# Side-chain replacements in an antibody Fv against TsaE

The target is the tRNA threonylcarbamoyladenosine biosynthesis protein TsaE from Bacteroidota: MQIEIKKLETIQPAAREFIDQMGDRTVFAFYGGMGAGKTTFIKAVCKELGVTETVASPTFAIINEYKGGNGEPIYHFDFYRIHKLEEVFDFGYEDYLYSGHTCFIEWPELVEQILPENTVKLSIRETGDGSRIIESIS

The starting Fv: VH: QITLKESGPTLVKPTQTLTLTCTVSGFSLTDDGVNWIRQPPGKALEWLGVIYSKDIKFYNAAFMSRLTITKDNSKNQVVLTMNNMDPVDTATYYCARVGDDTIRYVFGYWGQGTLVTVSS VL: DIQMTQSPSSLSASVGDRVTITCKASQDIYEFLAWYQQKPGKAPKLLIYDATSLQTGVPDRFSGSGYGTDFTFTISSLQPEDIATYFCQQGLGLPPTFGQGTKLEIK

Predicted starting complex, target first:
């Protein structure tokens, strides 16, 4: 998967392209540091999936649940603030990641060992012309 | 006061199996994971693996084929088993736990270490 | 695996000197870098985590800086009890990996 965002105004077309390429896959992990554009892109994708709620990084709750346009839940994780893997075990991460529902994960680097084997791993990087590229990690 | 202490043999012959025990105090193995880390003489530390609550385990891929970590919560013990020891496995072996305010895999509590020599 | 490279491998300095040790990661580890002190025959002692955060009970003459791939550890005024080997560790990826260490001696 490779998707280009030439500028912020083209983020919704890029989100549409992402959705067209999701297939039957449900767990998407977004690699990259603060300011890479992960939350901004996840918000755009959620909008195209029919989410009308405010989408923001779930910094305190670790996970937010949104309702998609088809009535199915969408789970949005941010693992930035975890200190121990037991915190992840305690909230029952398996009920979300193995649910078959769409999951968007920020800071997957911090929980690599618990990601499902079939997780789609993506990076966001800035190119030399200021555009962003979202692409699969091998 | 949180403590960890390694125990086991200090001399092992090549091809033999090493078994080390980490005895913990001041915390429960149902709440926190225990890591094994070794240091060959004069060389960098090498992380071997971790066992968490509910027997969830992760191993360094470089040692995975010959490494087993188990625990007994009622005895406050974590056991490292490493098969097919070689002279290059000579090292001080530590058990360790993450610190209270640190991210995972940043180790605030260490045992004193035990030197294991592998020689014929 | 993420490689951690320290510089220098050894260092001699006088009491009161400012000491600087560097650590470079083979890929972006953001702020997820720790610094340890190890005295001969002893277990490592955590000094700094998250690149800049001082562990409880560690004197404020110890400090860290950096983000991404390049990190610096500083002792602002070297004390006699600071004779040790110092090493960095990335805590981002599995396996967590350590620098080879910098042996610090006092002239």
């Amino acid at each position: 998967m490779q998707i280009e965002i030439k500028k912020l105004e083209t983020i919704q077309p890029a989100a549409r392209e992402f959705i067209d390429q999701m297939g039957d896959r449900t767990v998407f992990a977004f690699y990259g540091g603060m300011g890479a554009g992960k939350t901004t892109f996840i918000k755009a994708v959620c909008k195209e999936l029919g989410v009308t709620e405010t989408v923001a990084s779930p910094t305190f709750a670790i996970i937010n649940e949104y309702k998609g346009g088809n009535g199915e839940p969408i789970y949005h994780f941010d693992f930035y603030r975890i200190h121990k893997l037991e915190e992840v075990f305690d909230f029952g991460y398996e009920d979300y990641l193995y649910s078959g529902h769409t999951c968007f994960i920020e800071w997957p680097e911090l929980v690599e060992q618990i990601l499902p084997e079939n997780t789609v791993k993506l990076s966001i990087r800035e190119t030399g012309d200021g555009s962003r590229i979202i692409e699969s990690i091998s | 006061q949180i403590t960890l202490k390694e125990s086991g043999p200090t001399l092992v012959k090549p091809t033999q199996t090493l078994t080390l025990t980490c005895t913990v105090s001041g915390f429960s193995l149902t709440d926190d994971g225990v890591n094994w880390i070794r240091q060959p003489p004069g060389k960098a530390l090498e992380w071997l693996g971790v066992i968490y609550s509910k027997d969830i385990k992760f191993y360094n891929a470089a040692f995975m084929s010959r490494l087993t970590i188990t625990k007994d919560n009622s005895k406050n013990q974590v056991v490292l088993t490493m098969n097919n020891m070689d002279p290059v496995d000579t090292a001080t072996y530590y058990c360790a736990r993450v610190g209270d305010d640190t991210i995972r895999y940043v180790f605030g509590y260490w045992g004193q270490g035990t030197l294991v020599t592998v020689s014929s | 695996d993420i490689q951690m490279t320290q510089s220098p491998s050894s260092l001699s300095a006088s009491v009161g000197d400012r000491v600087t040790i560097t650590c470079k990661a083979s890929q972006d580890i953001y702020e997820f870098l720790a610094w340890y002190q190890q005295k001969p025959g002893k277990a490592p002692k955590l000094l700094i985590y998250d690149a800049t955060s001082l562990q409880t009970g560690v004197p404020d003459r110890f400090s860290g800086s950096g983000y991404g791939t390049d990190f610096t550890f500083t002792i602002s005024s070297l004390q006699p009890e600071d004779i040790a080997t110092y090493f960095c560790q990335q805590g981002l990826g599995l396996p967590p990996t350590f620098g080879q260490g910098t042996k610090l001696e006092i002239k």

The site combines helical target residues, including hydrophobic Leu85, Phe89 and Leu110 and polar Glu86, Glu109 and Gln113, with loop residues such as Gly32, Gly33, Tyr80, His83, Lys84 and Trp107. Numbering runs sequentially along each chain and follows no antibody scheme. Binder residues are labelled VH or VL.

Nothing here is measured in a laboratory: every structure and every outcome is a computed prediction. Each mutant is compared with the parent, the best design so far.

## 1. VH isoleucine 56 to phenylalanine

This replacement is predicted to be damaging. In the parent, VH Ile56 of CDR-H2 rests against target Phe89, whereas the mutant cannot be placed reliably. Both side chains are hydrophobic, so the difficulty may be the ring's size and shape.

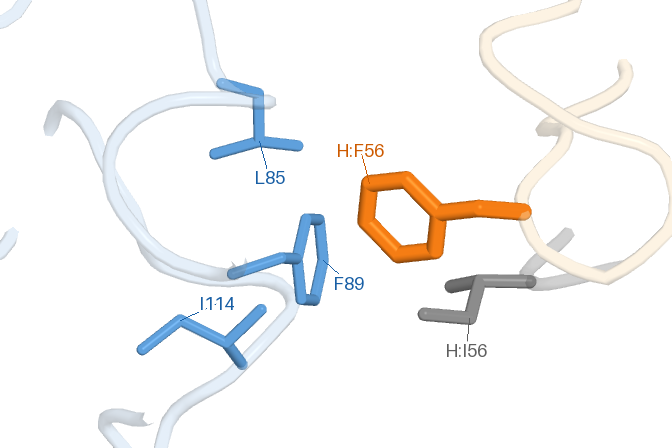
VH isoleucine 56 to phenylalanine, with the old side chain gray, the new one orange, and target Leu85, Phe89 and Ile114 blue. The close-ups each come from a single predicted structure, whose polar contacts are dashed; a bond that most other predictions lack is treated as absent in the text.

## 2. VL tyrosine 30 to leucine

Leucine here brings a large predicted loss. VL Tyr30, in CDR-L1, lies against target Gly32, Gly33, Trp107 and Glu109, and hydrogen bonds to Glu109 and the Gly32 backbone. The mutant's binding mode is uncertain, but leucine lacks both the flat ring and the hydroxyl, which probably explains the cost.

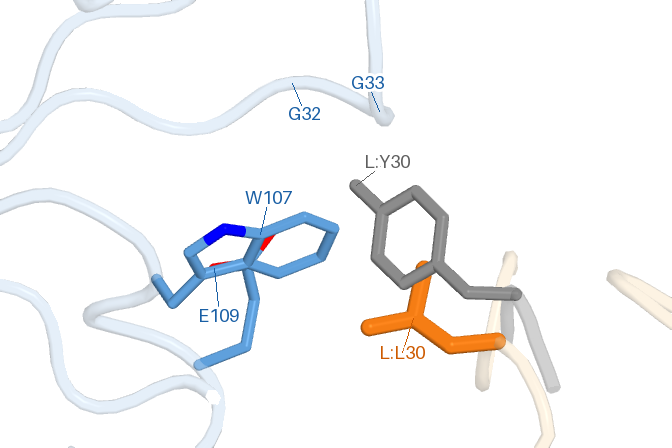
VL tyrosine 30 to leucine beside target Gly32, Gly33, Trp107 and Glu109.

## 3. VL phenylalanine 32 to leucine

The result is a predicted loss. VL Phe32 of CDR-L1 contacts target Leu110 in the parent, and no dependable arrangement emerges for the mutant. A smaller, branched side chain may cover this nonpolar surface less well than a ring.

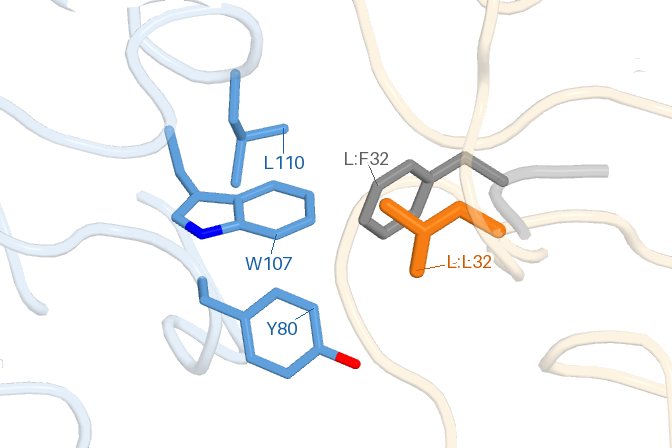
VL phenylalanine 32 to leucine near target Tyr80, Trp107 and Leu110.

## 4. VH glycine 33 to lysine

This mutant is predicted to be severely damaging. The backbone of VH Gly33, in CDR-H1, hydrogen bonds to target Glu86; with lysine, the model is unsure how the Fv sits. Although the charges are complementary, such a close backbone approach probably leaves little room for a long side chain.

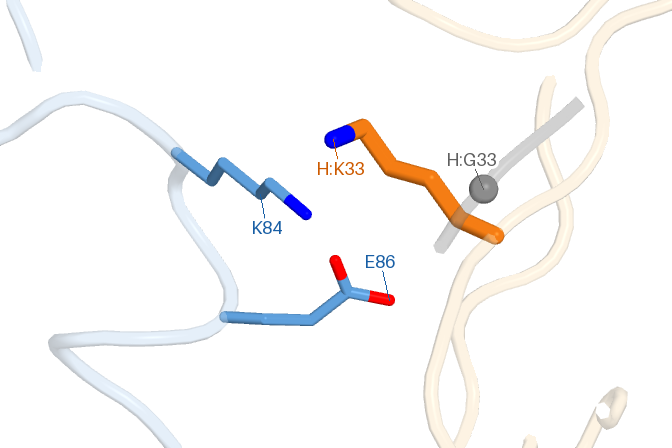
VH glycine 33 to lysine with target Lys84 and Glu86.

## 5. VL tyrosine 30 to aspartate

A large predicted loss follows. The parent's ring packing and hydrogen bonds at VL Tyr30 give way to a complex too uncertain to interpret. Aspartate removes the aromatic surface, and its negative charge may also repel target Glu109.

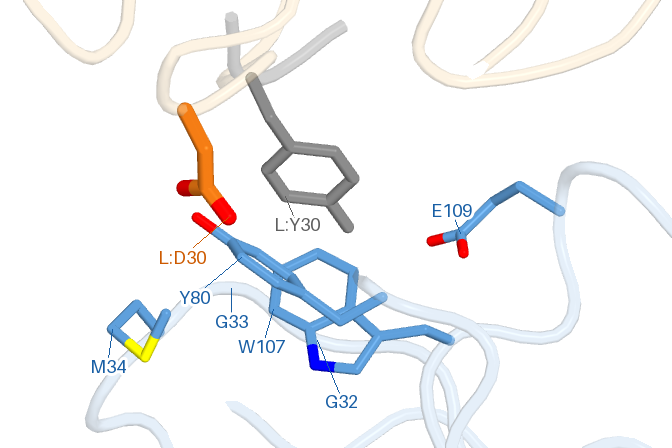
VL tyrosine 30 to aspartate among target Gly32, Gly33, Met34, Tyr80, Trp107 and Glu109.

## 6. VH tyrosine 105 to glycine

Glycine at this CDR-H3 position is predicted to be damaging, so the starting Fv remains the parent. VH Tyr105 hydrogen bonds to target Gln113, while the mutant has no trustworthy placement. The cost could come from the missing side chain or from a more flexible backbone, and this replacement cannot separate the two.

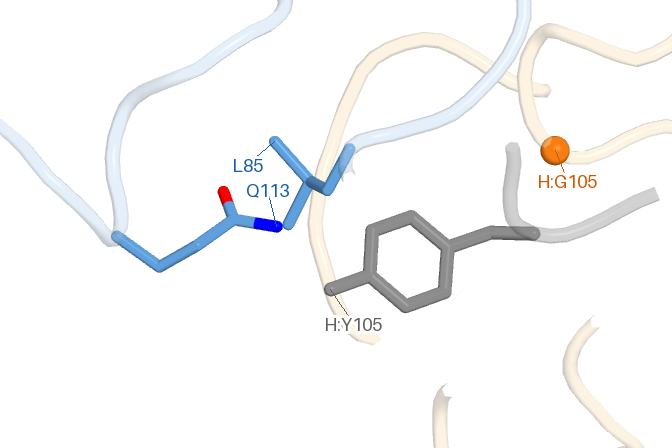
VH tyrosine 105 to glycine near target Leu85 and Gln113.

## 7. VH arginine 104 to proline

Proline gives a large predicted gain, and this mutant becomes the parent. VH Arg104 in CDR-H3 makes a main-chain hydrogen bond with target His83 and touches Leu110. VH Pro104 instead nestles against target Ile82, His83, Lys84 and Leu85. Elsewhere, VH Ser53 meets target Glu86 and the VH Thr102 backbone bonds to target His83, while VL Tyr30 loses its bond to target Gly32. The compact ring plausibly fits this stretch better and also stiffens the loop.

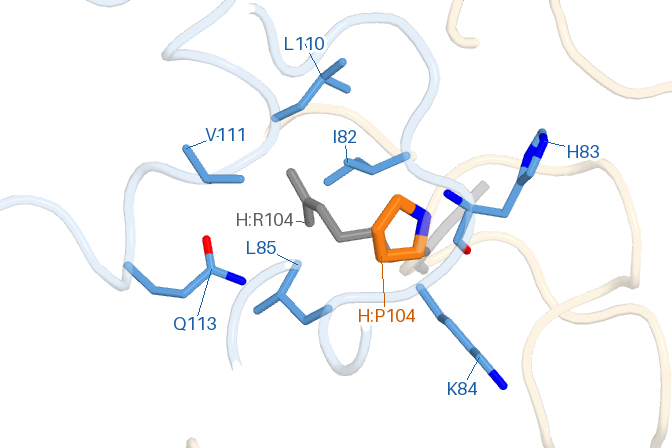
VH arginine 104 to proline among target Ile82, His83, Lys84, Leu85, Leu110, Val111 and Gln113.

## 8. VH tyrosine 105 to serine

Serine is predicted to be tolerated, ranking about level with the parent, and is not kept. The tyrosine's bond to target Gln113 disappears, and VH Ser105 makes no lasting contact. However, VH Tyr52 now bonds to that glutamine and VL Tyr30 regains the target Gly32 backbone, although VL Leu92 leaves target Leu110. These shifts may cancel. The contrast with glycine could reflect either serine's less flexible backbone or the different parent.

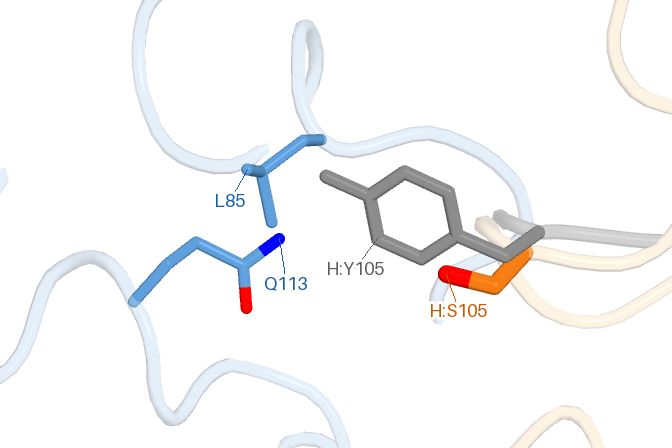
VH tyrosine 105 to serine beside target Leu85 and Gln113.

## 9. VL tyrosine 30 to serine

This replacement is a predicted loss. VL Tyr30 spans target Gly32, Gly33, Trp107 and Glu109 and hydrogen bonds to the last, whereas VL Ser30 touches only target Trp107. A hydroxyl on a short side chain apparently cannot substitute. Together with leucine and aspartate, this suggests that the position depends on tyrosine's breadth and reach.

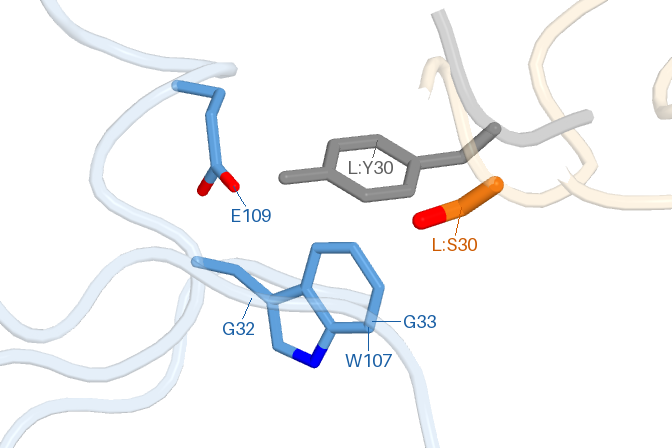
VL tyrosine 30 to serine with target Gly32, Gly33, Trp107 and Glu109.

## 10. VH aspartate 32 to asparagine

The prediction is essentially unchanged, and the parent stays. VH Asp32 in CDR-H1 lies against target Lys84 and forms a salt bridge with it; neutral VH Asn32 only grazes target Lys84 and Glu86. The ion pair seems to add little, as often happens when water competes for both charges.

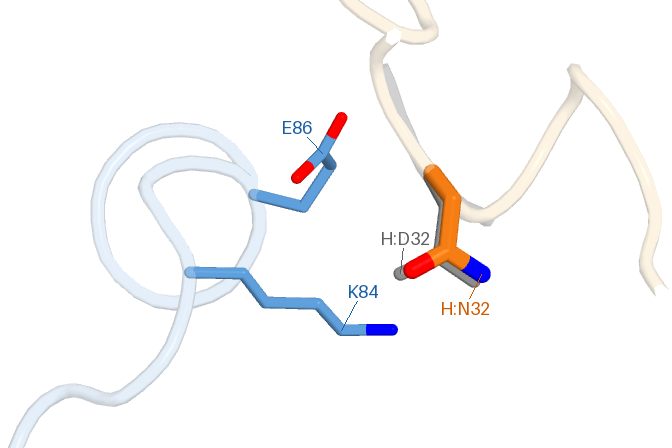
VH aspartate 32 to asparagine near target Lys84 and Glu86.

## 11. VH tyrosine 52 to isoleucine

Isoleucine is predicted to be advantageous and is carried forward. At this CDR-H2 position, both side chains contact target Leu85, Glu86 and Phe89. The differences lie elsewhere: VH Phe58 now reaches target Leu85, and VL Tyr30 bonds to the target Gly32 backbone. A smaller hydrophobic residue may let its neighbors settle closer to the helix.

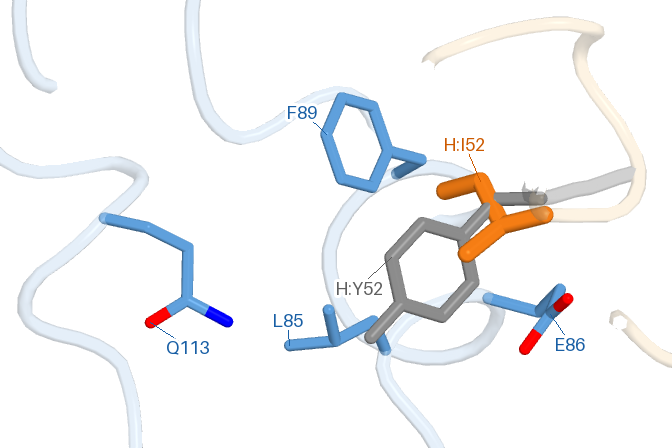
VH tyrosine 52 to isoleucine beside target Leu85, Glu86, Phe89 and Gln113.

## 12. VH aspartate 31 to serine

Neither gain nor loss is predicted, so aspartate is retained. Both residues hydrogen bond to target Lys84 through the CDR-H1 backbone, which likely explains why the side chain matters little. VL Tyr30 drops its bond to target Gly32 without evident cost.

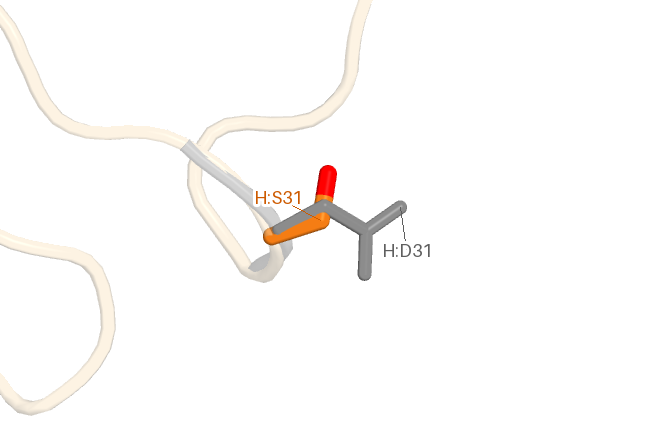
VH aspartate 31 to serine, with no target residue near enough to draw.

## 13. VH threonine 102 to tyrosine

The outcome is a large predicted loss. In the parent, VH Thr102 of CDR-H3 bonds to target His83 through its backbone. The mutant yields no credible complex, so the cause is unclear, though a bulky ring could crowd the target or reshape the loop.

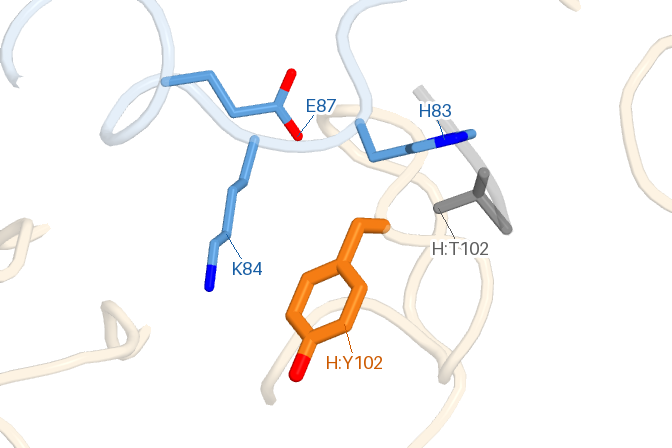
VH threonine 102 to tyrosine, laid onto the parent's pose, with target His83, Lys84 and Glu87.

## 14. VH threonine 102 to arginine

Arginine is predicted to be severely damaging. The mutant's position is unresolved, leaving the fate of the backbone bond to target His83 unknown. Tyrosine and arginine differ in charge, but both are large and lack threonine's branching near the backbone, pointing to size or loop shape as the shared problem.

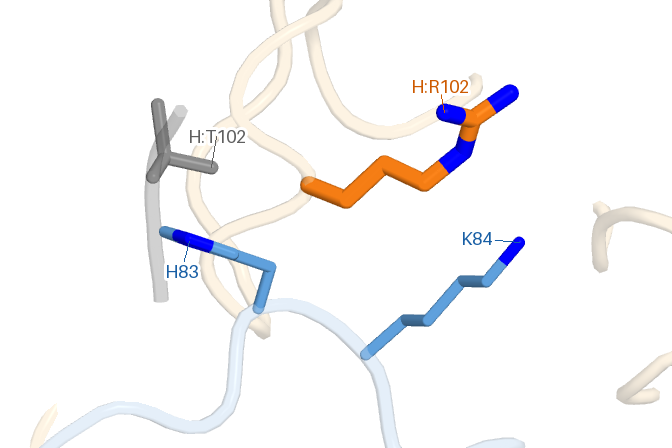
VH threonine 102 to arginine, laid onto the parent's pose, with target His83 and Lys84.

## 15. VH isoleucine 103 to glycine

This replacement yields a predicted gain and defines the new parent. VH Ile103 in CDR-H3 contacts target Leu110, while VH Gly103 merely brushes target Ile82 and His83. VH Tyr105 now lies against target Leu110 and bonds to its backbone, and VH Lys54 bonds to the target Phe89 backbone. The backbone bonds from VH Asp101 and VH Thr102 to target His83 disappear. Removing the side chain appears to make room for better contacts by other residues.

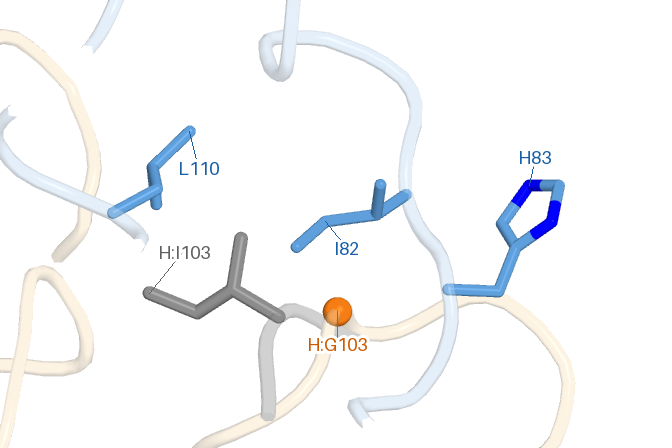
VH isoleucine 103 to glycine near target Ile82, His83 and Leu110.

## 16. VH glycine 103 to leucine

Leucine carries a large predicted loss, and glycine stays. Where VH Gly103 skims target Ile82 and His83, VH Leu103 adds only glancing contacts with target Tyr80 and Leu110. The VH Thr102 bond to target His83 returns, but the VH Lys54 bond to target Phe89 goes. As with isoleucine, bulk here seems to hinder the fit elsewhere.

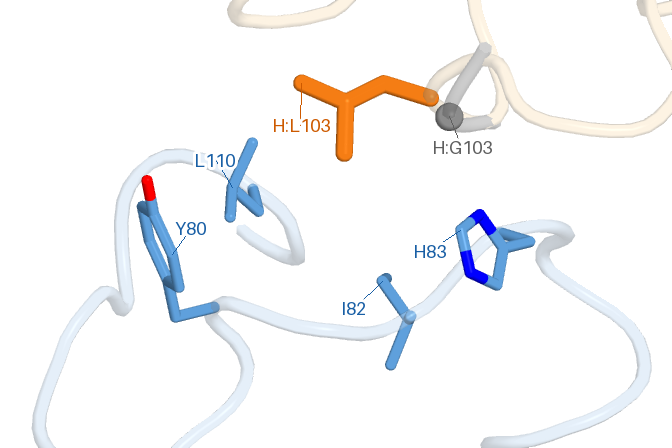
VH glycine 103 to leucine with target Tyr80, Ile82, His83 and Leu110.

## The top-ranked design

The best design is mutant 15, a large predicted gain over the start. It combines VH arginine 104 to proline, VH tyrosine 52 to isoleucine and VH isoleucine 103 to glycine, and its interface is modelled with confidence.

Its sequence: VH: QITLKESGPTLVKPTQTLTLTCTVSGFSLTDDGVNWIRQPPGKALEWLGVIISKDIKFYNAAFMSRLTITKDNSKNQVVLTMNNMDPVDTATYYCARVGDDTGPYVFGYWGQGTLVTVSS VL: DIQMTQSPSSLSASVGDRVTITCKASQDIYEFLAWYQQKPGKAPKLLIYDATSLQTGVPDRFSGSGYGTDFTFTISSLQPEDIATYFCQQGLGLPPTFGQGTKLEIK

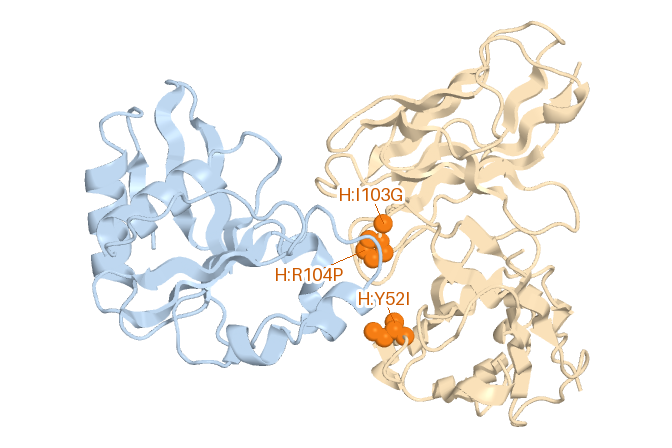
The final complex, with the target pale blue, the Fv pale orange, and side chains that differ from the start as orange spheres.

## What this target wants from a binder

The predictions favor a compact CDR-H3 along target Ile82 to Leu85: proline at VH 104, glycine at VH 103 and threonine retained at VH 102. Against target Phe89, they prefer isoleucine to the aromatic residues tested at VH 52 and VH 56. On the other side of the site they favor rings, with VL Tyr30 over the target's glycine loop, Trp107 and Glu109, and VL Phe32 against target Tyr80, Trp107 and Leu110.

The negative charges at VH 31 and VH 32 each appear dispensable. VH Tyr105 engages target Leu85, Leu110 and Gln113 in the final model, although an earlier parent tolerates serine there. The predictions argue against glycine at VH 105, leucine at VL 32 and, most strongly, lysine at VH 33, bulky side chains at VH 102 or VH 103, and giving up the tyrosine at VL 30.